Substitutions in a minibinder against an Allomuricauda T9SS type A sorting domain-containing protein

Target sequence: MKKFYFVLLMALPLLSFGQDLVTVNNEPLQQLKGFKMYPNPAYGSEVYITTETNGTKQIKVYDVFGEVVLTNRITTNTLDISRLVPGVYVLQVSEQKKTMTRKLVVK

Starting binder sequence: DLLEEFDRALRNGRNPESYARMGQIWGQMAAQDDDEDDVRIIARAALRRARRGDEENARRFLYAYRSVLSKYEDD

Predicted complex (target, then binder):
């Protein structure tokens, strides 16, 4: 029974979506040039977030369930994470209308 | 990418189905990263949420998370 499903899935030839690379490049622009976030895993009360521009950054941190647990606006490349309990988070950084998303591990 | 799917789920999300979707996304990330520490940390986060009285959503998350990981055990 299961082997028919696998054969059918593998025999789905590339229906050849012809794929629309056009749409991908436009919206979820995930590269802030030179983006670095360290340390990761983070053991202390701060992480450093730098880019080539090093401008003002808007930060949202989400827990694994997608609830916002920290928001901040930083001008100094330093994010205070002392309020985060150990865990895995998604960090969203915006700088000059560009947005980057990263996994952050706090230990 | 999976983080884009995470962002999309955020826009949909304060319902039971969004918790299942988050579990699926984290399960796929864990399968790609091969990091045992993430698996343990994520399971603990779900258990903490259940202990605070949100047991149904924690269970939906864990069910989806575990279901994705078990698919990758075949290989």
């Amino acid at each position: 029974m299961k082997k028919f499903y696998f054969v059918l899935l593998m025999a789905l030839p590339l229906l050849s979506f012809g794929q629309d690379l056009v749409t991908v490049n436009n919206e979820p622009l995930q590269q802030l040039k030179g983006f670095k976030m360290y340390p990761n895993p983070a053991y202390g009360s701060e992480v450093y977030i730098t880019t080539e521009t090093n401008g003002t950054k808007q930060i949202k941190v989400y827990d694994v369930f997608g609830e916002v647990v920290l928001t901040n606006r930083i001008t100094t490349n330093t994010l205070d994470i002392s309020r985060l309990v150990p865990g895995v988070y998604v960090l969203q950084v915006s700088e000059q209308k560009k947005t980057m998303t990263r996994k952050l591990v706090v230990k | 990418d999976l983080l884009e799917e995470f962002d999309r789920a955020l826009r949909n999300g304060r319902n039971p189905e969004s918790y299942a979707r988050m579990g699926q996304i984290w399960g796929q990330m864990a399968a790609q990263d091969d990091d045992e520490d993430d698996v343990r940390i994520i399971a603990r986060a779900a258990l903490r949420r259940a202990r605070r009285g949100d047991e149904e959503n924690a269970r939906r998350f864990l069910y989806a998370y575990r279901s994705v990981l078990s698919k990758y055990e075949d290989d």

The site on this Allomuricauda protein comprises strand residues, including Tyr62, Val88, Val90 and Lys103, and neighbouring loops that carry Asp63 to Glu67, Pro86 and Lys107. The binder has 75 residues in four helices. All structures and outcomes here come from computation, and none rests on a measured affinity. Each mutant is made from, and compared with, the best design so far, which is initially the starting binder.

Mutant 1. Upon Leu3→Val + Phe6→Glu, the complex is predicted to form less readily. In helix 1, Leu3 lies against target Val90, Thr101 and Arg102, and Phe6 against target Tyr62, Gly66 and Val90. The mutant cannot be placed on the target with confidence. A shorter side chain and a charge in place of an aromatic ring could each weaken this largely nonpolar patch.

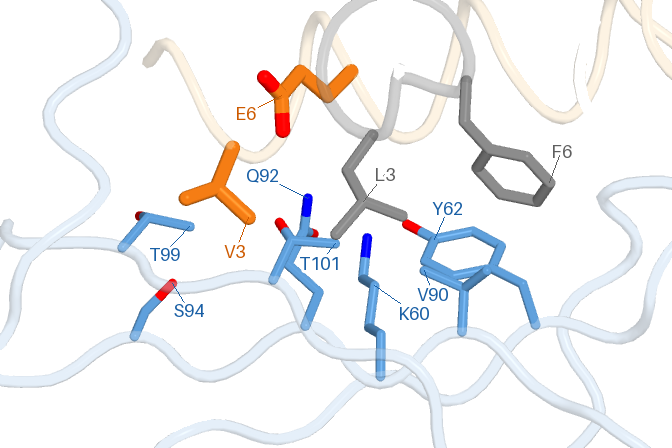
Leu3→Val + Phe6→Glu overlaid on the earlier pose near target Tyr62, Val90 and Thr101, with old side chains gray, new ones orange and target residues blue. Dashes in these pictures mark polar contacts in a single prediction; the text goes by what most predictions agree on, which may be fewer bonds.

Mutant 2. The binder bearing Phe61→Asn is expected to hold the target less well than the best design so far. Phe61, in helix 4, rests on target Val64 and Phe65, whereas the mutant has no reliable modelled position. A small polar amide is probably a poor cover for these hydrophobic loop residues.

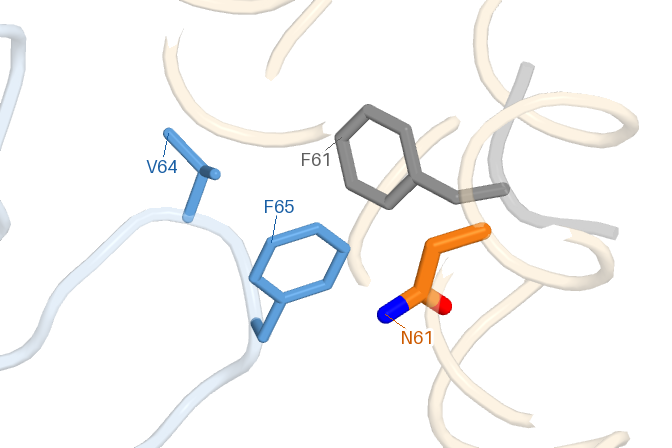
Phe61→Asn beside target Val64 and Phe65.

Mutant 3. Given Leu3→Ala + Met22→Ser, predicted binding falls short of the best design so far. The substitutions trim the side chain that meets target Val90 and the helix 2 methionine that meets target Phe65. The binding arrangement becomes uncertain, plausibly through lost nonpolar surface at either position or both.

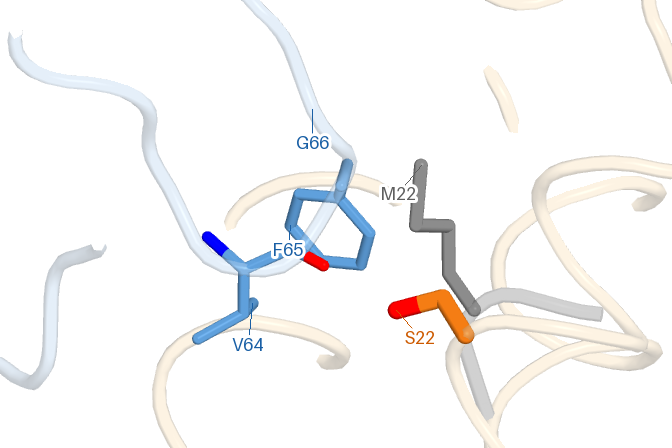
Met22→Ser overlaid on the earlier pose near target Val64, Phe65 and Gly66.

Mutant 4. Upon Leu10→Arg + Arg40→Glu, the modelled complex forms far more readily. Arg10 keeps the leucine's packing against target Tyr62 and Gly66 and adds a hydrogen bond to Tyr62, as suits a long side chain with a polar tip. Position 40, in helix 3, has no steady target contact before or after. Elsewhere, binder Arg14 pairs with target Glu67, binder Asp38 reaches target Val88, and binder Phe6 trades target Tyr62 for Val64. The gain cannot be assigned to one substitution, and both are carried forward.

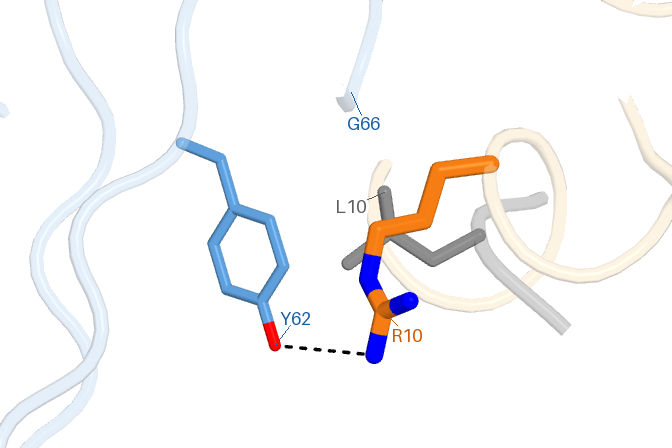
Leu10→Arg beside target Tyr62 and Gly66.

Mutant 5. The binder bearing Met22→Asp is predicted to stick to the target far worse than the best design so far. Methionine packs against target Phe65, but aspartate only grazes it and Val64. Binder Ala45 also loses Phe65, and new hydrogen bonds from binder Arg14 and Arg48 to the target backbone do not compensate. As with serine earlier, a short polar group appears unsuited to this aromatic neighbour.

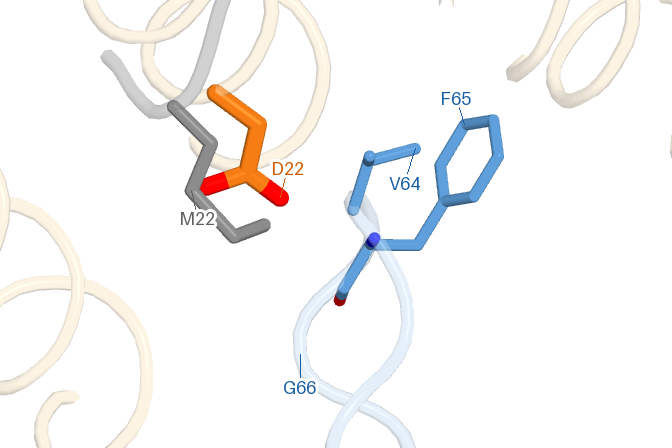
Met22→Asp beside target Val64, Phe65 and Gly66.

Mutant 6. Given Asp37→Tyr, the mutant is expected to bind less well than the best design so far. Asp37, in helix 3, forms a salt bridge with target Lys107, which the uncharged tyrosine hardly reaches. Binder Asp38 and Ile42 also lose contact with target Val88. The charge pair may help seat this end of the helix.

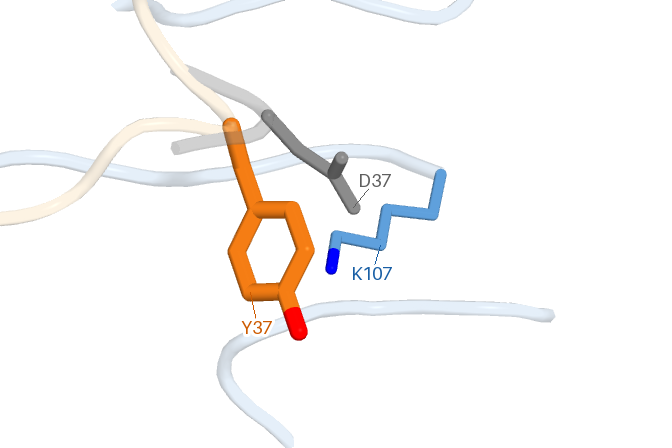
Asp37→Tyr beside target Lys107.

Mutant 7. Upon Arg10→Gln + Asp38→Pro, the complex is computed to form much less readily. Arg10 contacts target Tyr62 and Gly66, while Asp38 touches target Val88 and pairs with Lys103. No dependable arrangement emerges for the mutant. Proline removes the charge and may distort helix 3, but the shorter side chain at position 10 could also contribute.

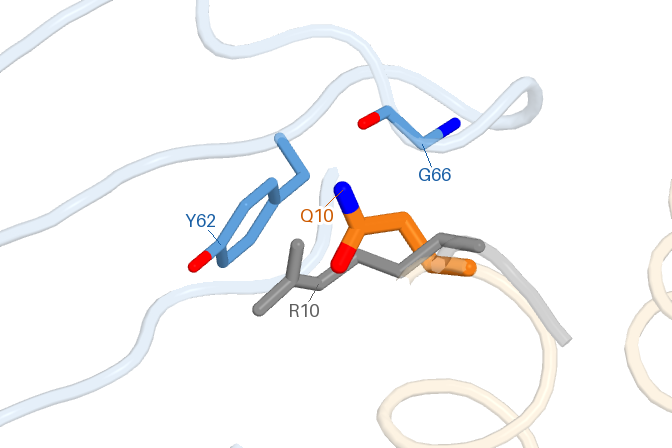
Arg10→Gln overlaid on the earlier pose near target Tyr62 and Gly66.

Mutant 8. The binder bearing Arg10→Leu + Arg49→Ile has a far weaker predicted hold than the best design so far. Leu10 still packs against target Tyr62 and Gly66 but cannot form the hydrogen bond. Ile49, in helix 3, touches target Asp63 and Phe65 but lacks the arginine's salt bridge to Asp63. Two polar interactions thus disappear together, along with some packing on target Val64, Phe65 and Val88.

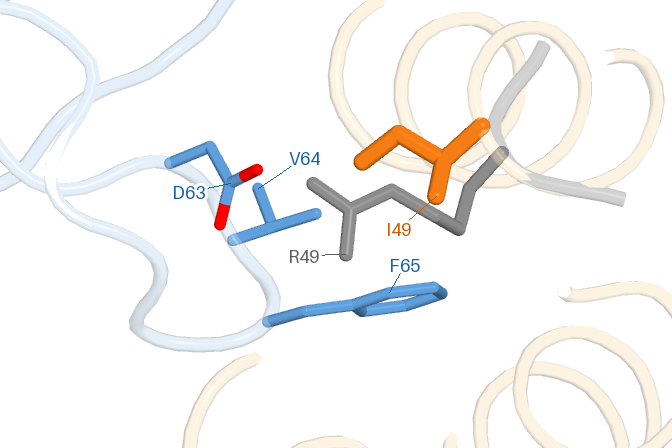
Arg49→Ile near target Asp63, Val64 and Phe65, with the old binder overlaid on the new pose.

Mutant 9. Given Met22→Lys + Ile42→Ala, expected binding falls far below that of the best design so far. Met22 covers target Phe65, and Ile42, in helix 3, covers target Val88. The mutant's placement is unresolved. Lysine is long but brings a charge to a nonpolar contact, and alanine probably leaves a gap, so either may be responsible.

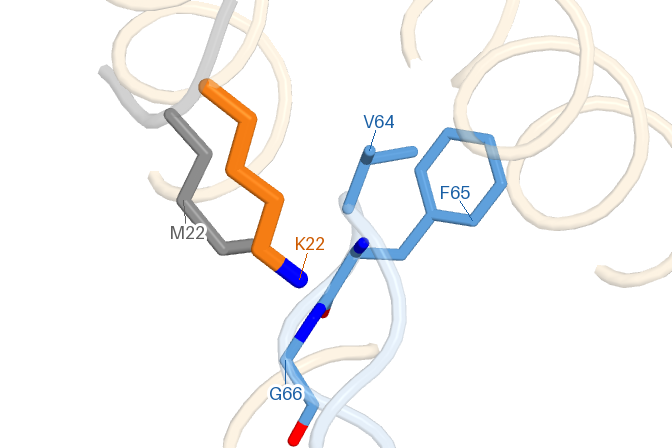
Met22→Lys overlaid on the earlier pose near target Val64, Phe65 and Gly66.

Mutant 10. Upon Arg14→Gln + Ile41→Leu, the complex is predicted to form more readily. Gln14, in a binder loop, gives up the salt bridge to target Glu67. Leu41, in helix 3, keeps the isoleucine's contacts with target Gly87 and Val88 and extends to Pro86, perhaps because its different branching fits better. Binder Asp37 now packs against target Lys107 and binder Phe6 regains target Tyr62. Binder Arg10 loses its hydrogen bond to Tyr62, which therefore seems dispensable. Both substitutions are retained, with their separate effects unknown.

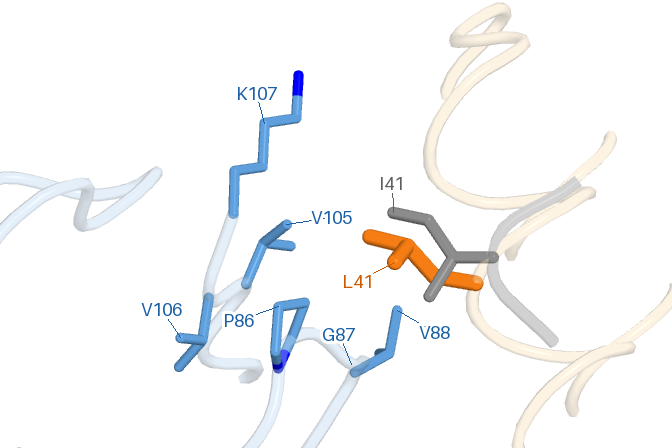
Ile41→Leu beside target Pro86, Gly87 and Val88.

Mutant 11. The binder bearing Arg52→Gln is expected to stick about as well as the best design so far. Arg52, in helix 3, forms a salt bridge with target Glu67, whereas glutamine makes no lasting contact. This bridge apparently adds little, possibly because binder Arg49 can also pair with Glu67. The substitution is not kept.

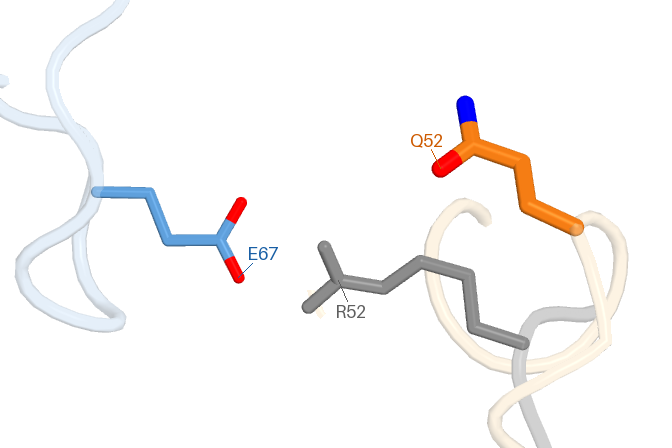
Arg52→Gln beside target Glu67.

Mutant 12. Given Asp38→Gln, the mutant is expected to surpass the best design so far in binding the target. A hydrogen bond replaces the salt bridge to target Lys103, and packing extends from target Val88 to Val105, although binder Phe6 leaves target Tyr62. The longer, neutral side chain probably suits a spot where a lysine adjoins two valines. Gln38 is carried forward.

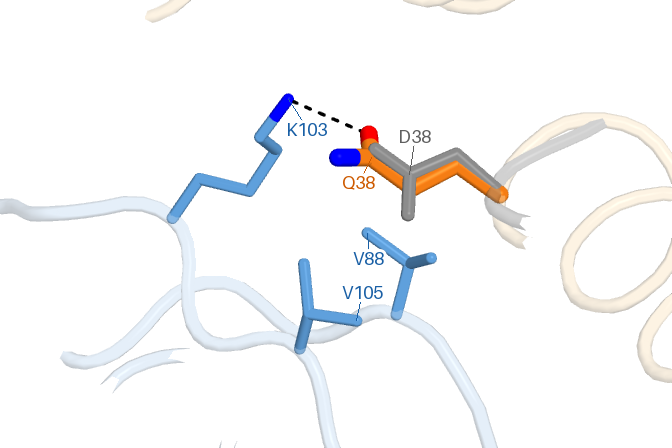
Asp38→Gln near target Val88, Lys103 and Val105, with the old binder overlaid on the new pose.

Mutant 13. Upon Arg49→Ile, the modelled complex forms far less readily. Isoleucine keeps contact with target Phe65 but loses the salt bridge, here to target Glu67. The binder shifts, and its Ile42 leaves target Val64. This substitution is costly by itself, which suggests that it contributes to the result of mutant 8 and that position 49 needs charge as well as packing.

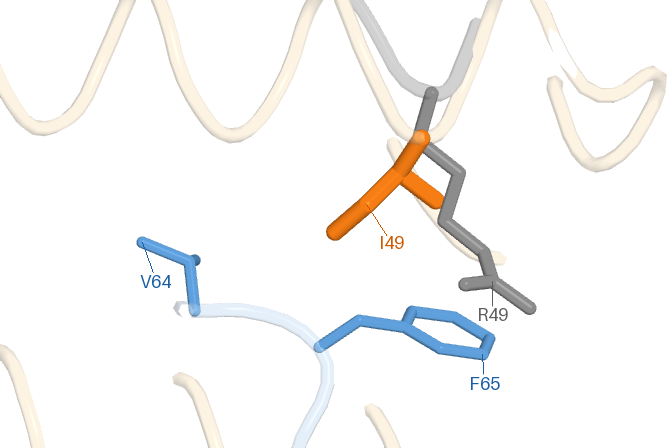
Arg49→Ile near target Val64 and Phe65, with the old binder overlaid on the new pose.

Mutant 14. The binder bearing Arg10→Lys + Ala58→Gly is predicted to bind less well than the best design so far. Lysine packs against target Tyr62 and Gly66 as arginine does, and position 58 loses only a marginal contact with target Phe65. Binder Ile42 and Ala46 lose packing on the same target loop, while binder Ala45 gains some. These contacts offer no clear explanation, though glycine may loosen helix 4.

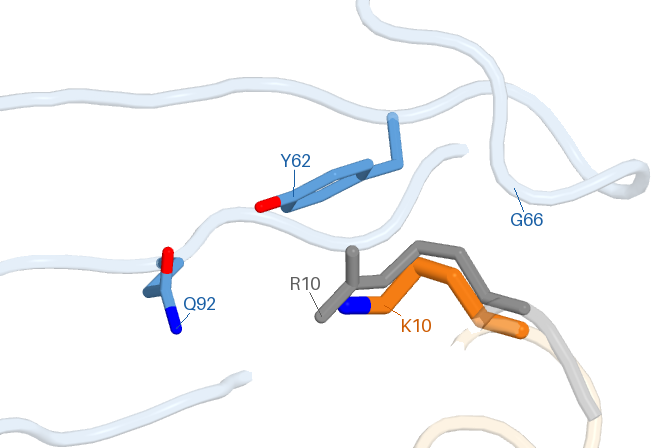
Arg10→Lys beside target Tyr62, Gly66 and Gln92.

Mutant 15. Given Gln38→Lys, predicted binding falls far short of the best design so far. Lysine retains target Val88 but loses Val105 and the hydrogen bond to Lys103, placing its own positive charge close to that target lysine. Repulsion is the likely cause, since aspartate and glutamine can both accept a hydrogen bond here.

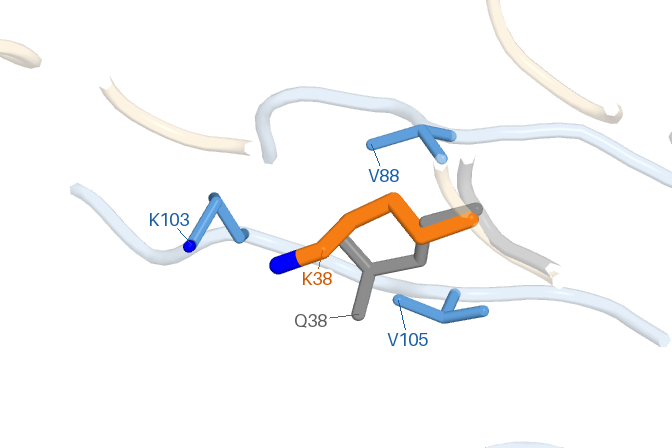
Gln38→Lys beside target Val88, Lys103 and Val105.

Mutant 16. Upon Arg48→Met + Arg49→Met, the complex is expected to form much less readily. Position 48 loses only a glancing contact with target Val85 and Pro86. Met49 keeps target Phe65 but cannot pair with Glu67, and the binder moves. The resemblance to mutant 13 suggests that a longer nonpolar side chain cannot replace the charge either, although Met48 may share the cost.

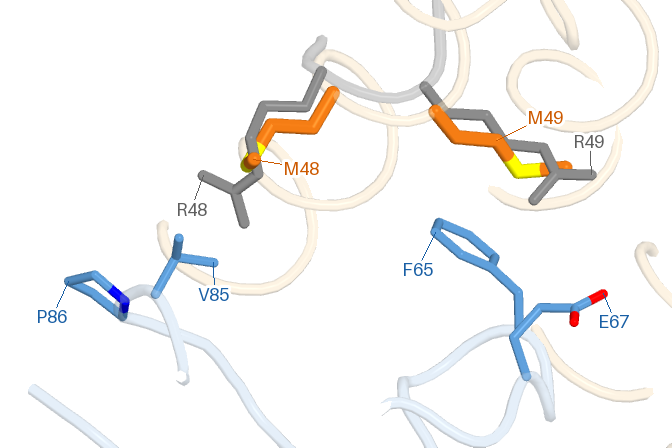
Arg48→Met + Arg49→Met near target Phe65, Glu67, Val85 and Pro86.

Mutant 17. The binder bearing Leu41→Asn + Asn57→His sticks far worse in the prediction than the best design so far. Asn41 keeps target Gly87 but loses Pro86, and position 57, in helix 4, loses a faint contact with target Phe65. The binder shifts, and its Asp35 and Asp37 give up a salt bridge and packing, respectively, with target Lys107. Lost hydrophobic bulk at position 41 is a plausible cause, though it is not tested alone.

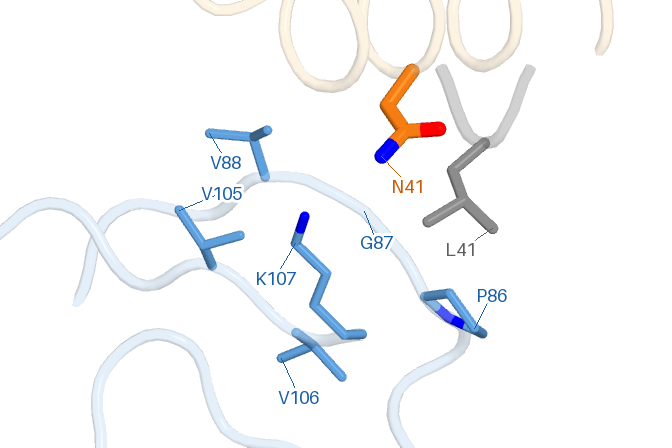
Leu41→Asn beside target Pro86, Gly87 and Val88.

The best design overall is mutant 12, which carries Leu10→Arg + Arg14→Gln + Asp38→Gln + Arg40→Glu + Ile41→Leu. Its interface is modelled with confidence, and it is predicted to bind far better than the starting binder.

Final binder sequence: DLLEEFDRARRNGQNPESYARMGQIWGQMAAQDDDEDQVELIARAALRRARRGDEENARRFLYAYRSVLSKYEDD

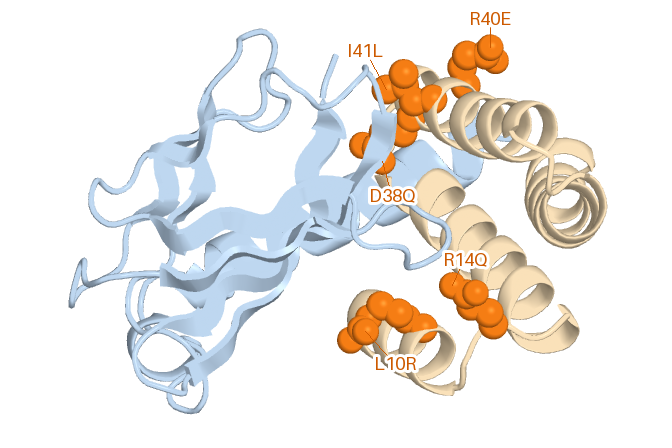
The final complex, with the target pale blue, the binder pale orange and side chains that differ from the start as orange spheres.

The predictions favor substantial nonpolar side chains over the target's hydrophobic surface. Binder Met22 and Phe61 cover the target's Val64–Phe65 loop, and polar replacement of either alone is unfavorable. Binder Leu3 and Phe6 cover target Val90, and binder Leu41 and Ile42 cover target Pro86 to Val88, although the evidence for these comes from paired substitutions. Binder Trp26 spans target Val64, Val88, Val90 and Lys103 but is never varied.

Among polar contacts, the predictions favor arginine at binder position 49 facing target Asp63 or Glu67, aspartate at 37 facing target Lys107, and glutamine at 38 between target Lys103 and the valines. Arg10 by target Tyr62 and Glu40 are supported only as a pair, and the salt bridges from binder positions 14 and 52 appear expendable. The changes to avoid are small or charged side chains on the hydrophobic patches, nonpolar residues at 49, a positive charge beside target Lys103, and probably proline or glycine within the helices.